Substitutions in a minibinder designed against a YbaB/EbfC family protein

The target was a YbaB/EbfC family nucleoid-associated protein from Micromonosporaceae.

Target sequence: MTGPKFDFEDIVKTALSYRDQMAAARSELERALITGRSEDGTVTVLCNGMGRVSAVKVDPRVFDERDRDKLQQAILEAIRAAGTNAGNLVGQRMGEVEVSLS

Starting binder sequence: SVSKKQIKKILKIFIKILKEMLSIAEAQKGSGSGLSANLRIWIKDHTKFLKKPAKVVLEQYEDYDDDEIEELIEEMEELFEELKKLLQ

Predicted complex (target, then binder):
């Protein structure tokens, strides 16, 4: 901002542009497909970029093993992996939002 | 000149932006991983970016005696503080 006079119209224009960029970014994140997998690969969690879970997939061999503790650990691992991957995407995508004031 | 209606409009836009930033940060926090480094940078840079024009708008408020404007300013300031706390 330059000069002694306040330019309210520039502030409004910039704020509206930023709002629109944020809305577009959020829409893209809501449509994104993110997976998180357990280390043994038996559980996969699917979520969007906002972390909303849409599916859990379990390898059928889990039922043959009948190991509750192992399955519970795999579920936790898959959830944590999905959250980490979603958070990384959010940070990357939101970092692309233009922040300059003209 | 700037009217009360224009000031209310811009404050509501700032509040909506800040609420969406907070919502995104809270969604990641709820996923069990805490805030990623990229998201912390995003919060820091974008709240800093918004504070300067918000300060200009607040300076215009001194010319108005309006309960709704006071409520909007308070809500906006609370949202800035909530976002700042996430970086601590």
């Amino acid at each position: 901002m330059t000069g002694p006079k306040f330019d309210f119209e520039d502030i409004v224009k910039t704020a509206l542009s930023y709002r629109d960029q944020m809305a577009a970014a959020r829409s893209e994140l809501e449509r994104a497909l993110i997976t998180g997998r357990s280390e043994d690969g038996t559980v996969t969690v699917l979520c969007n970029g906002m972390g909303r879970v849409s599916a859990v997939k379990v390898d059928p061999r889990v039922f043959d093993e009948r190991d509750r503790d192992k399955l519970q650990q795999a579920i936790l691992e898959a959830i944590r992996a999905a959250g980490t991957n979603a958070g990384n995407l959010v940070g990357q995508r939101m970092g692309e939002v233009e922040v300059s004031l003209s | 000149s700037v009217s009360k209606k224009q000031i209310k409009k811009i404050l509501k836009i700032f509040i909506k932006i800040l609420k969406e930033m907070l919502s995104i940060a809270e969604a990641q926090k709820g996923s069990g991983s805490g805030l990623s480094a990229n998201l912390r940078i995003w919060i820091k840079d974008h709240t800093k970016f918004l504070k300067k024009p918000a300060k200009v708008v607040l300076e215009q408020y001194e010319d108005y005696d309006d309960d709704e404007i006071e409520e909007l300013i308070e809500e906006m300031e609370e949202l800035f503080e909530e976002l700042k706390k996430l970086l601590q």

All structures and effects described here were predicted by computation rather than measured.

The starting binder served as the parent for K16L, A27V and Q28L, all in its first helix. Lys16 had grazed target Arg19, while Ala27 lay against target Met50 and Gln28 against target Gly87. Predicted binding was weaker. The mutant could not be placed reliably on the target, and no single substitution could be blamed.

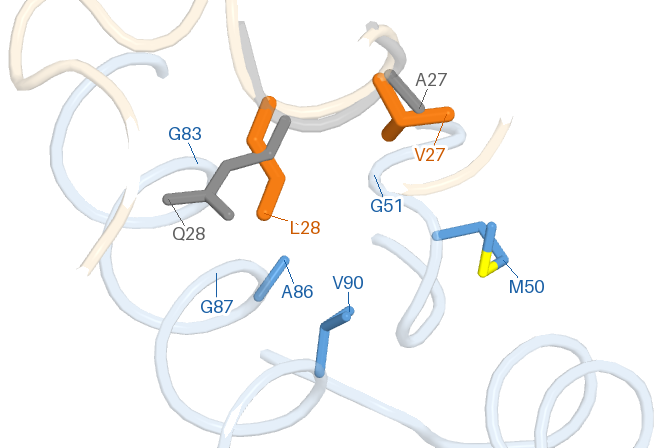
Q28L and A27V near target Met50 and Gly87, with old side chains in gray, new ones in orange and target residues in blue. In every panel, a dashed line is a polar contact in that particular model; the discussion ignores those that don't recur across predictions.

P53Y, in the binder's second helix, replaced a proline that touched target Ile11 and Leu101. The modelled interface was about as good as before. Tyr53 kept Leu101, but both it and binder Val56 lost Ile11, so the larger ring apparently offered no net gain in packing.

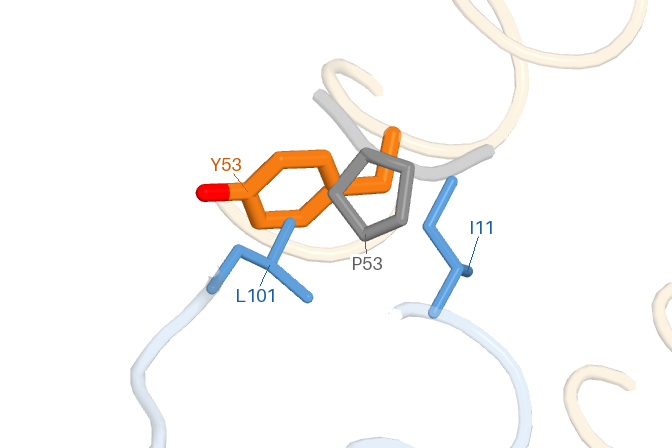
P53Y with target Ile11 and Leu101.

I24V, Q28N and F49L each made a binder side chain smaller. Ile24 had nestled among target Met50, Val90 and Met94, Gln28 had met target Gly87, and Phe49 had covered target Thr14, Val99 and Leu101. This mutant was a poorer predicted binder, with no dependable binding geometry. Underfilling of the two largely nonpolar patches was one possible cause.

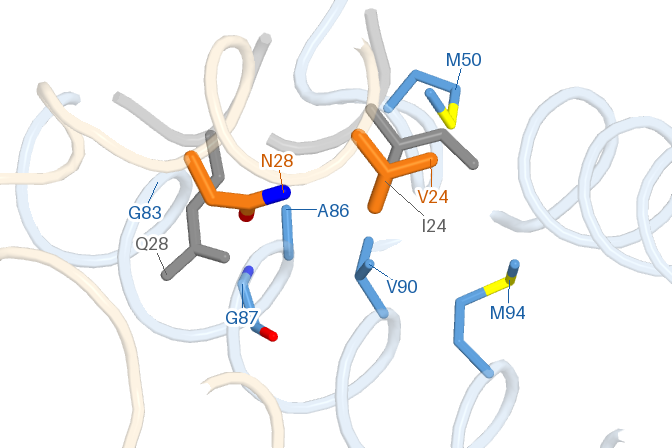
I24V and Q28N near target Met50, Gly87, Val90 and Met94.

I7V, I13W and H46Y were made together. Binder Ile7 had brushed target Phe8, Ile13 had rested on target Ala15 and Leu16, and His46 had hydrogen-bonded to target Tyr18 while touching Val97 and Val99. The modelled interface deteriorated sharply, and the binder's position became uncertain. The larger rings at 13 and 46 may have crowded the target, or the histidine's hydrogen bond may have been lost.

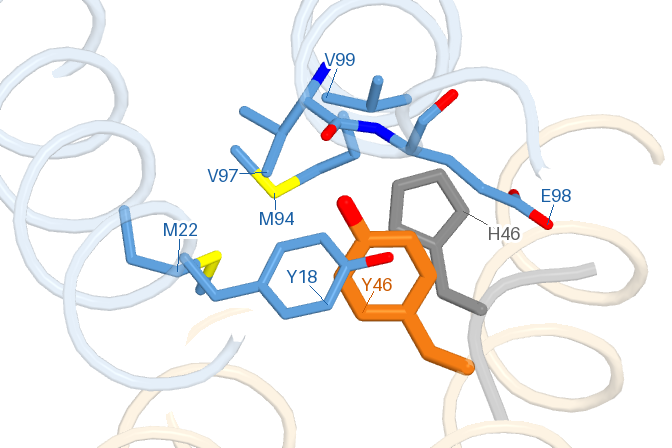
H46Y with target Tyr18, Val97 and Val99.

Another mutant combined I7V with S23Q and Q60M. Binder Ile7 and Ser23 had only skimmed target Phe8 and Arg26, respectively, and Gln60 had lain against target Phe6. Predicted binding was essentially unchanged. Gln23 hydrogen-bonded to Arg26, Met60 moved to Phe8, Val7 stayed marginal, and binder Pro53 lost target Ile11. The tolerance of Val7 here suggested that I13W or H46Y had harmed the preceding mutant.

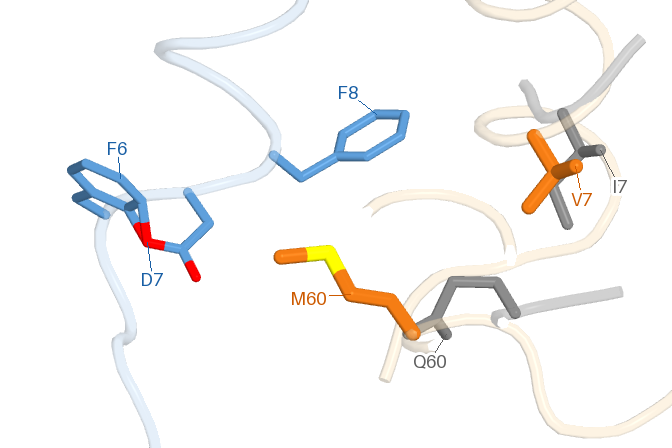
Q60M and I7V near target Phe6 and Phe8.

I13Q, F14I and Q60Y altered binder residues that had touched target Ala15 and Leu16 (Ile13), Ala15 (Phe14) and Phe6 (Gln60). The predicted effect was strongly negative. No trustworthy complex emerged, but a polar amide and the loss of an aromatic ring could both have weakened packing around Ala15.

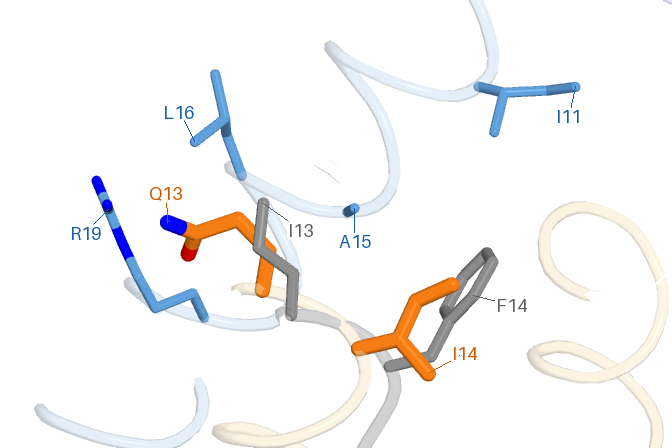
I13Q and F14I near target Ala15 and Leu16.

N38L replaced an asparagine in the binder's second helix that sat against target Gly91. The mutant was expected to be a weaker binder. Leu38 kept Gly91 and added target Gln92, while binder Val56 lost target Ile11. These contacts did not clearly explain the result, although a glycine and a glutamine would offer leucine little nonpolar surface.

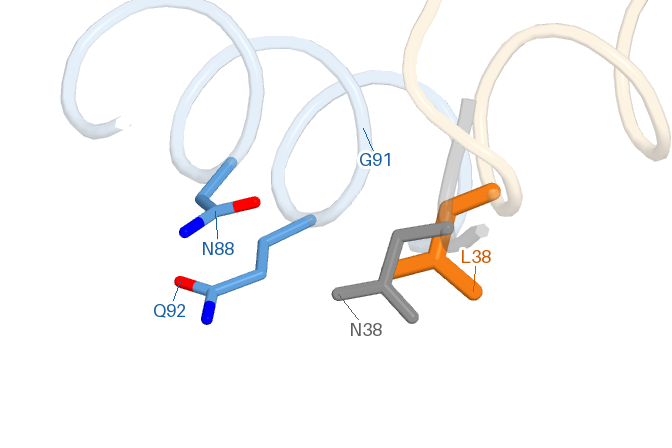
N38L with target Gly91 and Gln92.

I17M, S31K and F49A were then combined. Binder Ile17 had leaned on target Tyr18 and Arg19, Ser31 on target Gly83, and Phe49 on target Thr14, Val99 and Leu101. Predicted binding weakened, and the arrangement of the chains was left unresolved. Removal of the Phe49 ring was a plausible cause, as in the F49L mutant, but neither substitution was isolated.

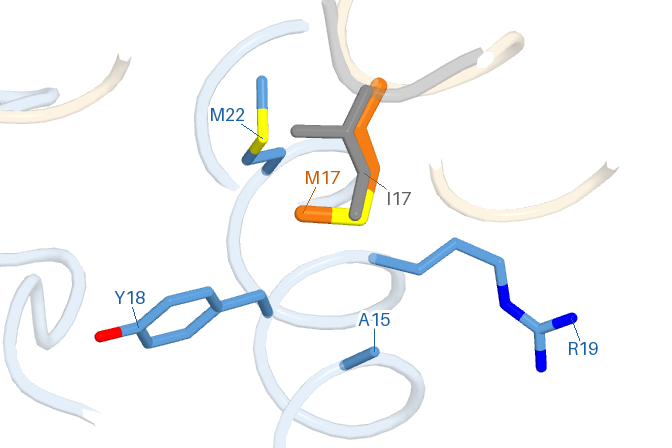
I17M with target Tyr18 and Arg19.

V2L, I10Y and I24L changed three nonpolar binder residues. Val2 had contacted target Phe6 and Phe8, Ile10 target Phe8, Ile11 and Val12, and Ile24 target Met50, Val90 and Met94. The result was a much poorer predicted binder. Its placement was too uncertain to assign contacts, though tyrosine may have been too bulky for the site occupied by Ile10.

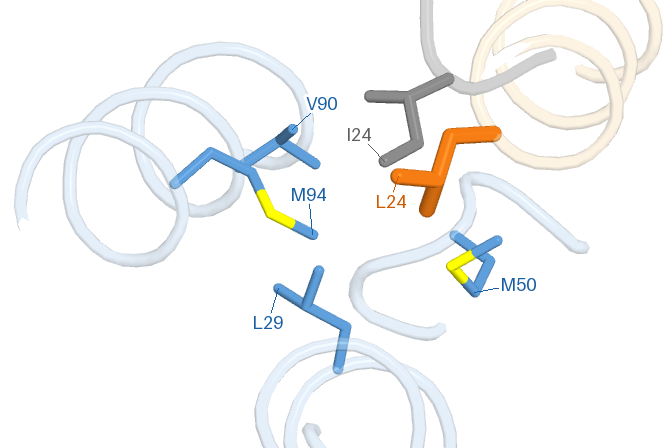
I24L near target Met50, Val90 and Met94.

V2Y and I7Y were tested with E20N. Binder Val2 had touched target Phe6 and Phe8, Ile7 had just reached Phe8, and Glu20 had lain along target Met22. The predicted effect was roughly neutral. Tyr2 retained only Phe8, Tyr7 made no lasting contact, and Asn20 exchanged Met22 for a hydrogen bond to target Arg26. Gains and losses may have cancelled.

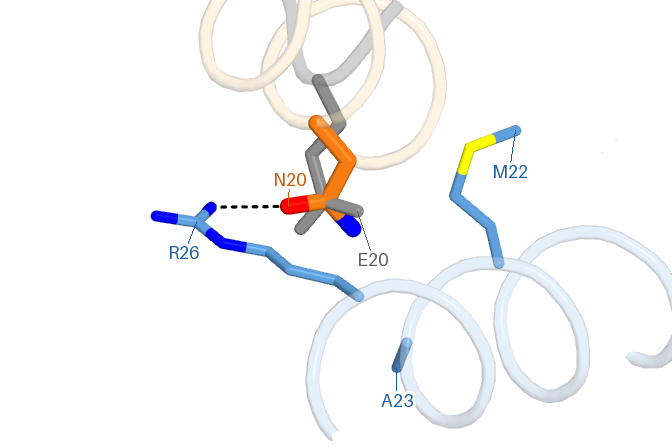
E20N with target Met22 and Arg26.

I24L was also made alone, again changing the binder residue lodged among target Met50, Val90 and Met94. The modelled interface deteriorated. Leu24 kept both methionines but traded Val90 for target Arg26, and binder Gln28 lost target Gly87, although new contacts appeared elsewhere. Because leucine and isoleucine are isomers, the site probably depended on shape as well as hydrophobicity. The larger loss in the earlier I24L mutant suggested added harm from V2L or I10Y.

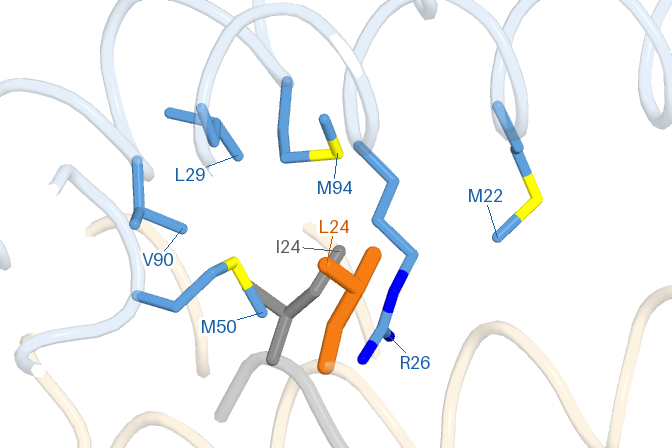
I24L with target Arg26, Met50, Val90 and Met94.

E20V removed the charge from the binder residue beside target Met22. The mutant was expected to bind about as well as the parent. Val20 touched both Met22 and target Arg26, which implied that the glutamate's charge had contributed little and that merely reaching the arginine was not enough.

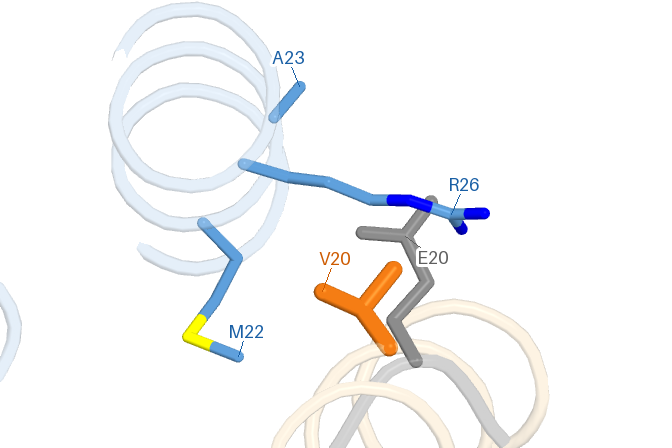
E20V with target Met22 and Arg26.

E20D kept the charge but shortened the same side chain, which in the parent contacted target Met22. Predicted binding was stronger, and this mutant became the parent. Asp20 retained Met22 and formed a salt bridge with target Arg26, while binder Lys16 settled against target Arg19 and Ile24 reached target Leu29. Length and charge both seemed to matter, since the longer glutamate had not formed the bridge and neutral valine and asparagine could not.

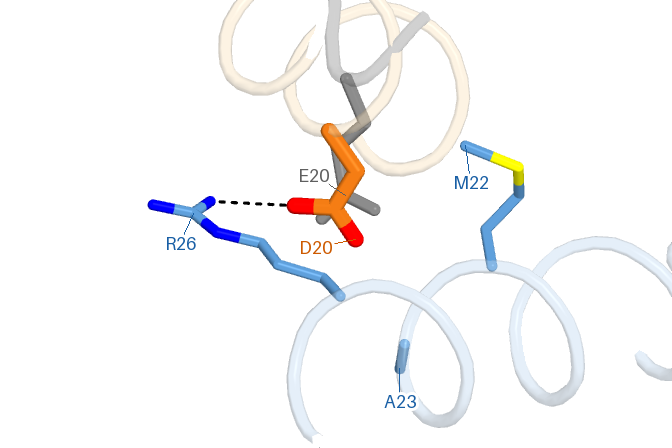
E20D with target Met22 and Arg26.

L39F enlarged a residue of the binder's second helix that touched target Val90. The modelled interface improved, and the substitution was carried forward with E20D. Phe39 spanned Val90 and target Met94, and binder Gln28 gained a hydrogen bond to the backbone of target Gly87. The ring probably filled out the nonpolar patch shared with binder Ile24.

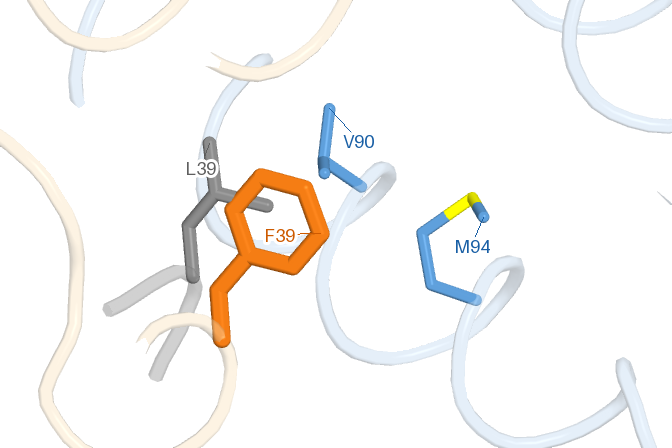
L39F with target Val90 and Met94.

K16E, H46M and V56L were introduced into this parent, in which Lys16 touched target Arg19, His46 hydrogen-bonded to target Tyr18, and Val56 contacted target Phe6. The predicted effect was negative, and the parent was retained. Each new residue kept its neighbor, but Glu16 formed no salt bridge with Arg19 and Met46 lacked the hydrogen bond. Binder Leu50 also lost Tyr18, and Asp20 no longer packed against target Arg26. These losses may have outweighed a new hydrogen bond from binder Ser36 to the backbone of target Gly87.

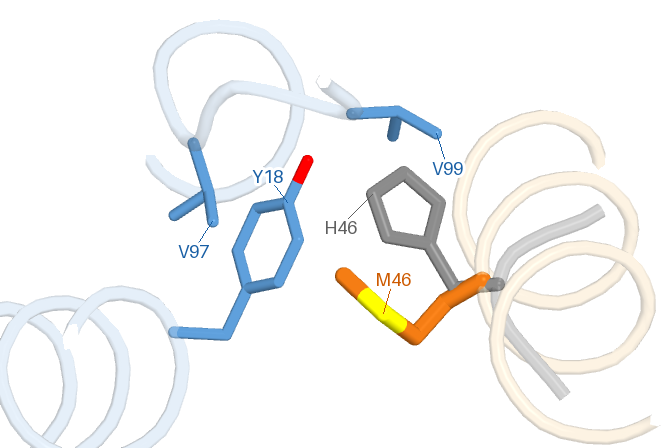
H46M with target Tyr18, Val97 and Val99.

W42F, P53M and V56I all lay in the binder's second helix. Trp42 had contacted target Met22, Met94 and Val97 and hydrogen-bonded to the Met94 backbone, Pro53 had touched target Ile11, and Val56 target Phe6. The mutant was a better predicted binder and replaced the parent. Phe42 kept the packing without the hydrogen bond, Met53 left Ile11 for target Thr14, Ala15 and Leu101, and Ile56 covered both Phe6 and Ile11. Binder Phe49 also reached target Ser100, and Gln60 hydrogen-bonded to the Phe6 backbone. Flexible methionine may have fitted where tyrosine had brought no gain, but the individual contributions were not separated.

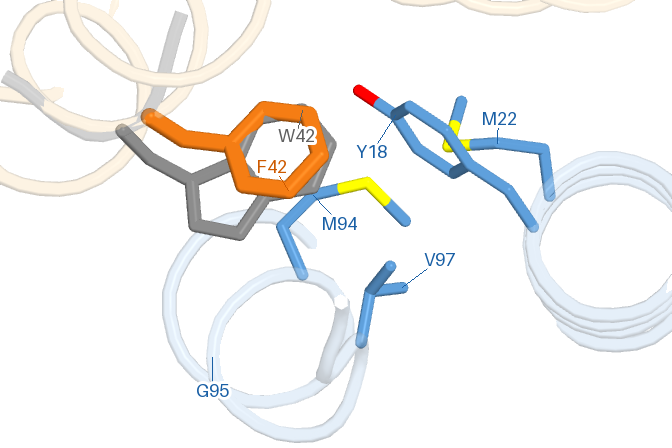
W42F with target Met22, Met94 and Val97.

This mutant, carrying E20D, L39F, W42F, P53M and V56I, was the best overall. Its complex was modelled with confidence, and its predicted binding was much stronger than that of the starting design.

Final binder sequence: SVSKKQIKKILKIFIKILKDMLSIAEAQKGSGSGLSANFRIFIKDHTKFLKKMAKIVLEQYEDYDDDEIEELIEEMEELFEELKKLLQ

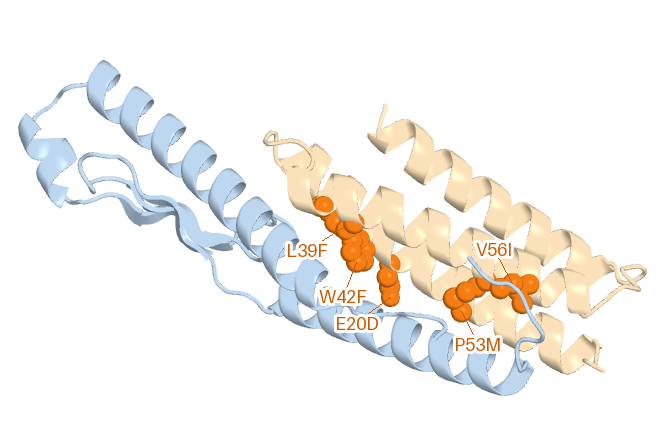
The final complex, with the target in pale blue, the binder in pale orange and side chains that differ from the start as orange spheres.

Overall, the predictions favored well-fitted nonpolar side chains anchored by a few polar interactions. Single substitutions gave the clearest evidence: a short acidic residue at binder position 20 for target Arg26, isoleucine rather than leucine at 24 for target Met50, Val90 and Met94, and phenylalanine at 39 for the same Val90 and Met94.

Combined substitutions gave more tentative support for keeping binder Ile10, Ile13, Phe14 and Ile17 along the target helix from Phe8 to Arg19, His46 as a hydrogen-bond partner for target Tyr18, and Phe49 over target Thr14, Val99 and Leu101. They also favored, as a set, Phe42 against target Met22, Met94 and Val97, Met53 against target Thr14, Ala15 and Leu101, and Ile56 against target Phe6 and Ile11. Binder positions 2, 7, 23 and 60 appeared more tolerant. The predictions disfavored leucine at 38 and, less certainly, larger aromatic rings at 10, 13 or 46, a polar residue at 13, smaller side chains at 24 or 49, and replacement of Gln28.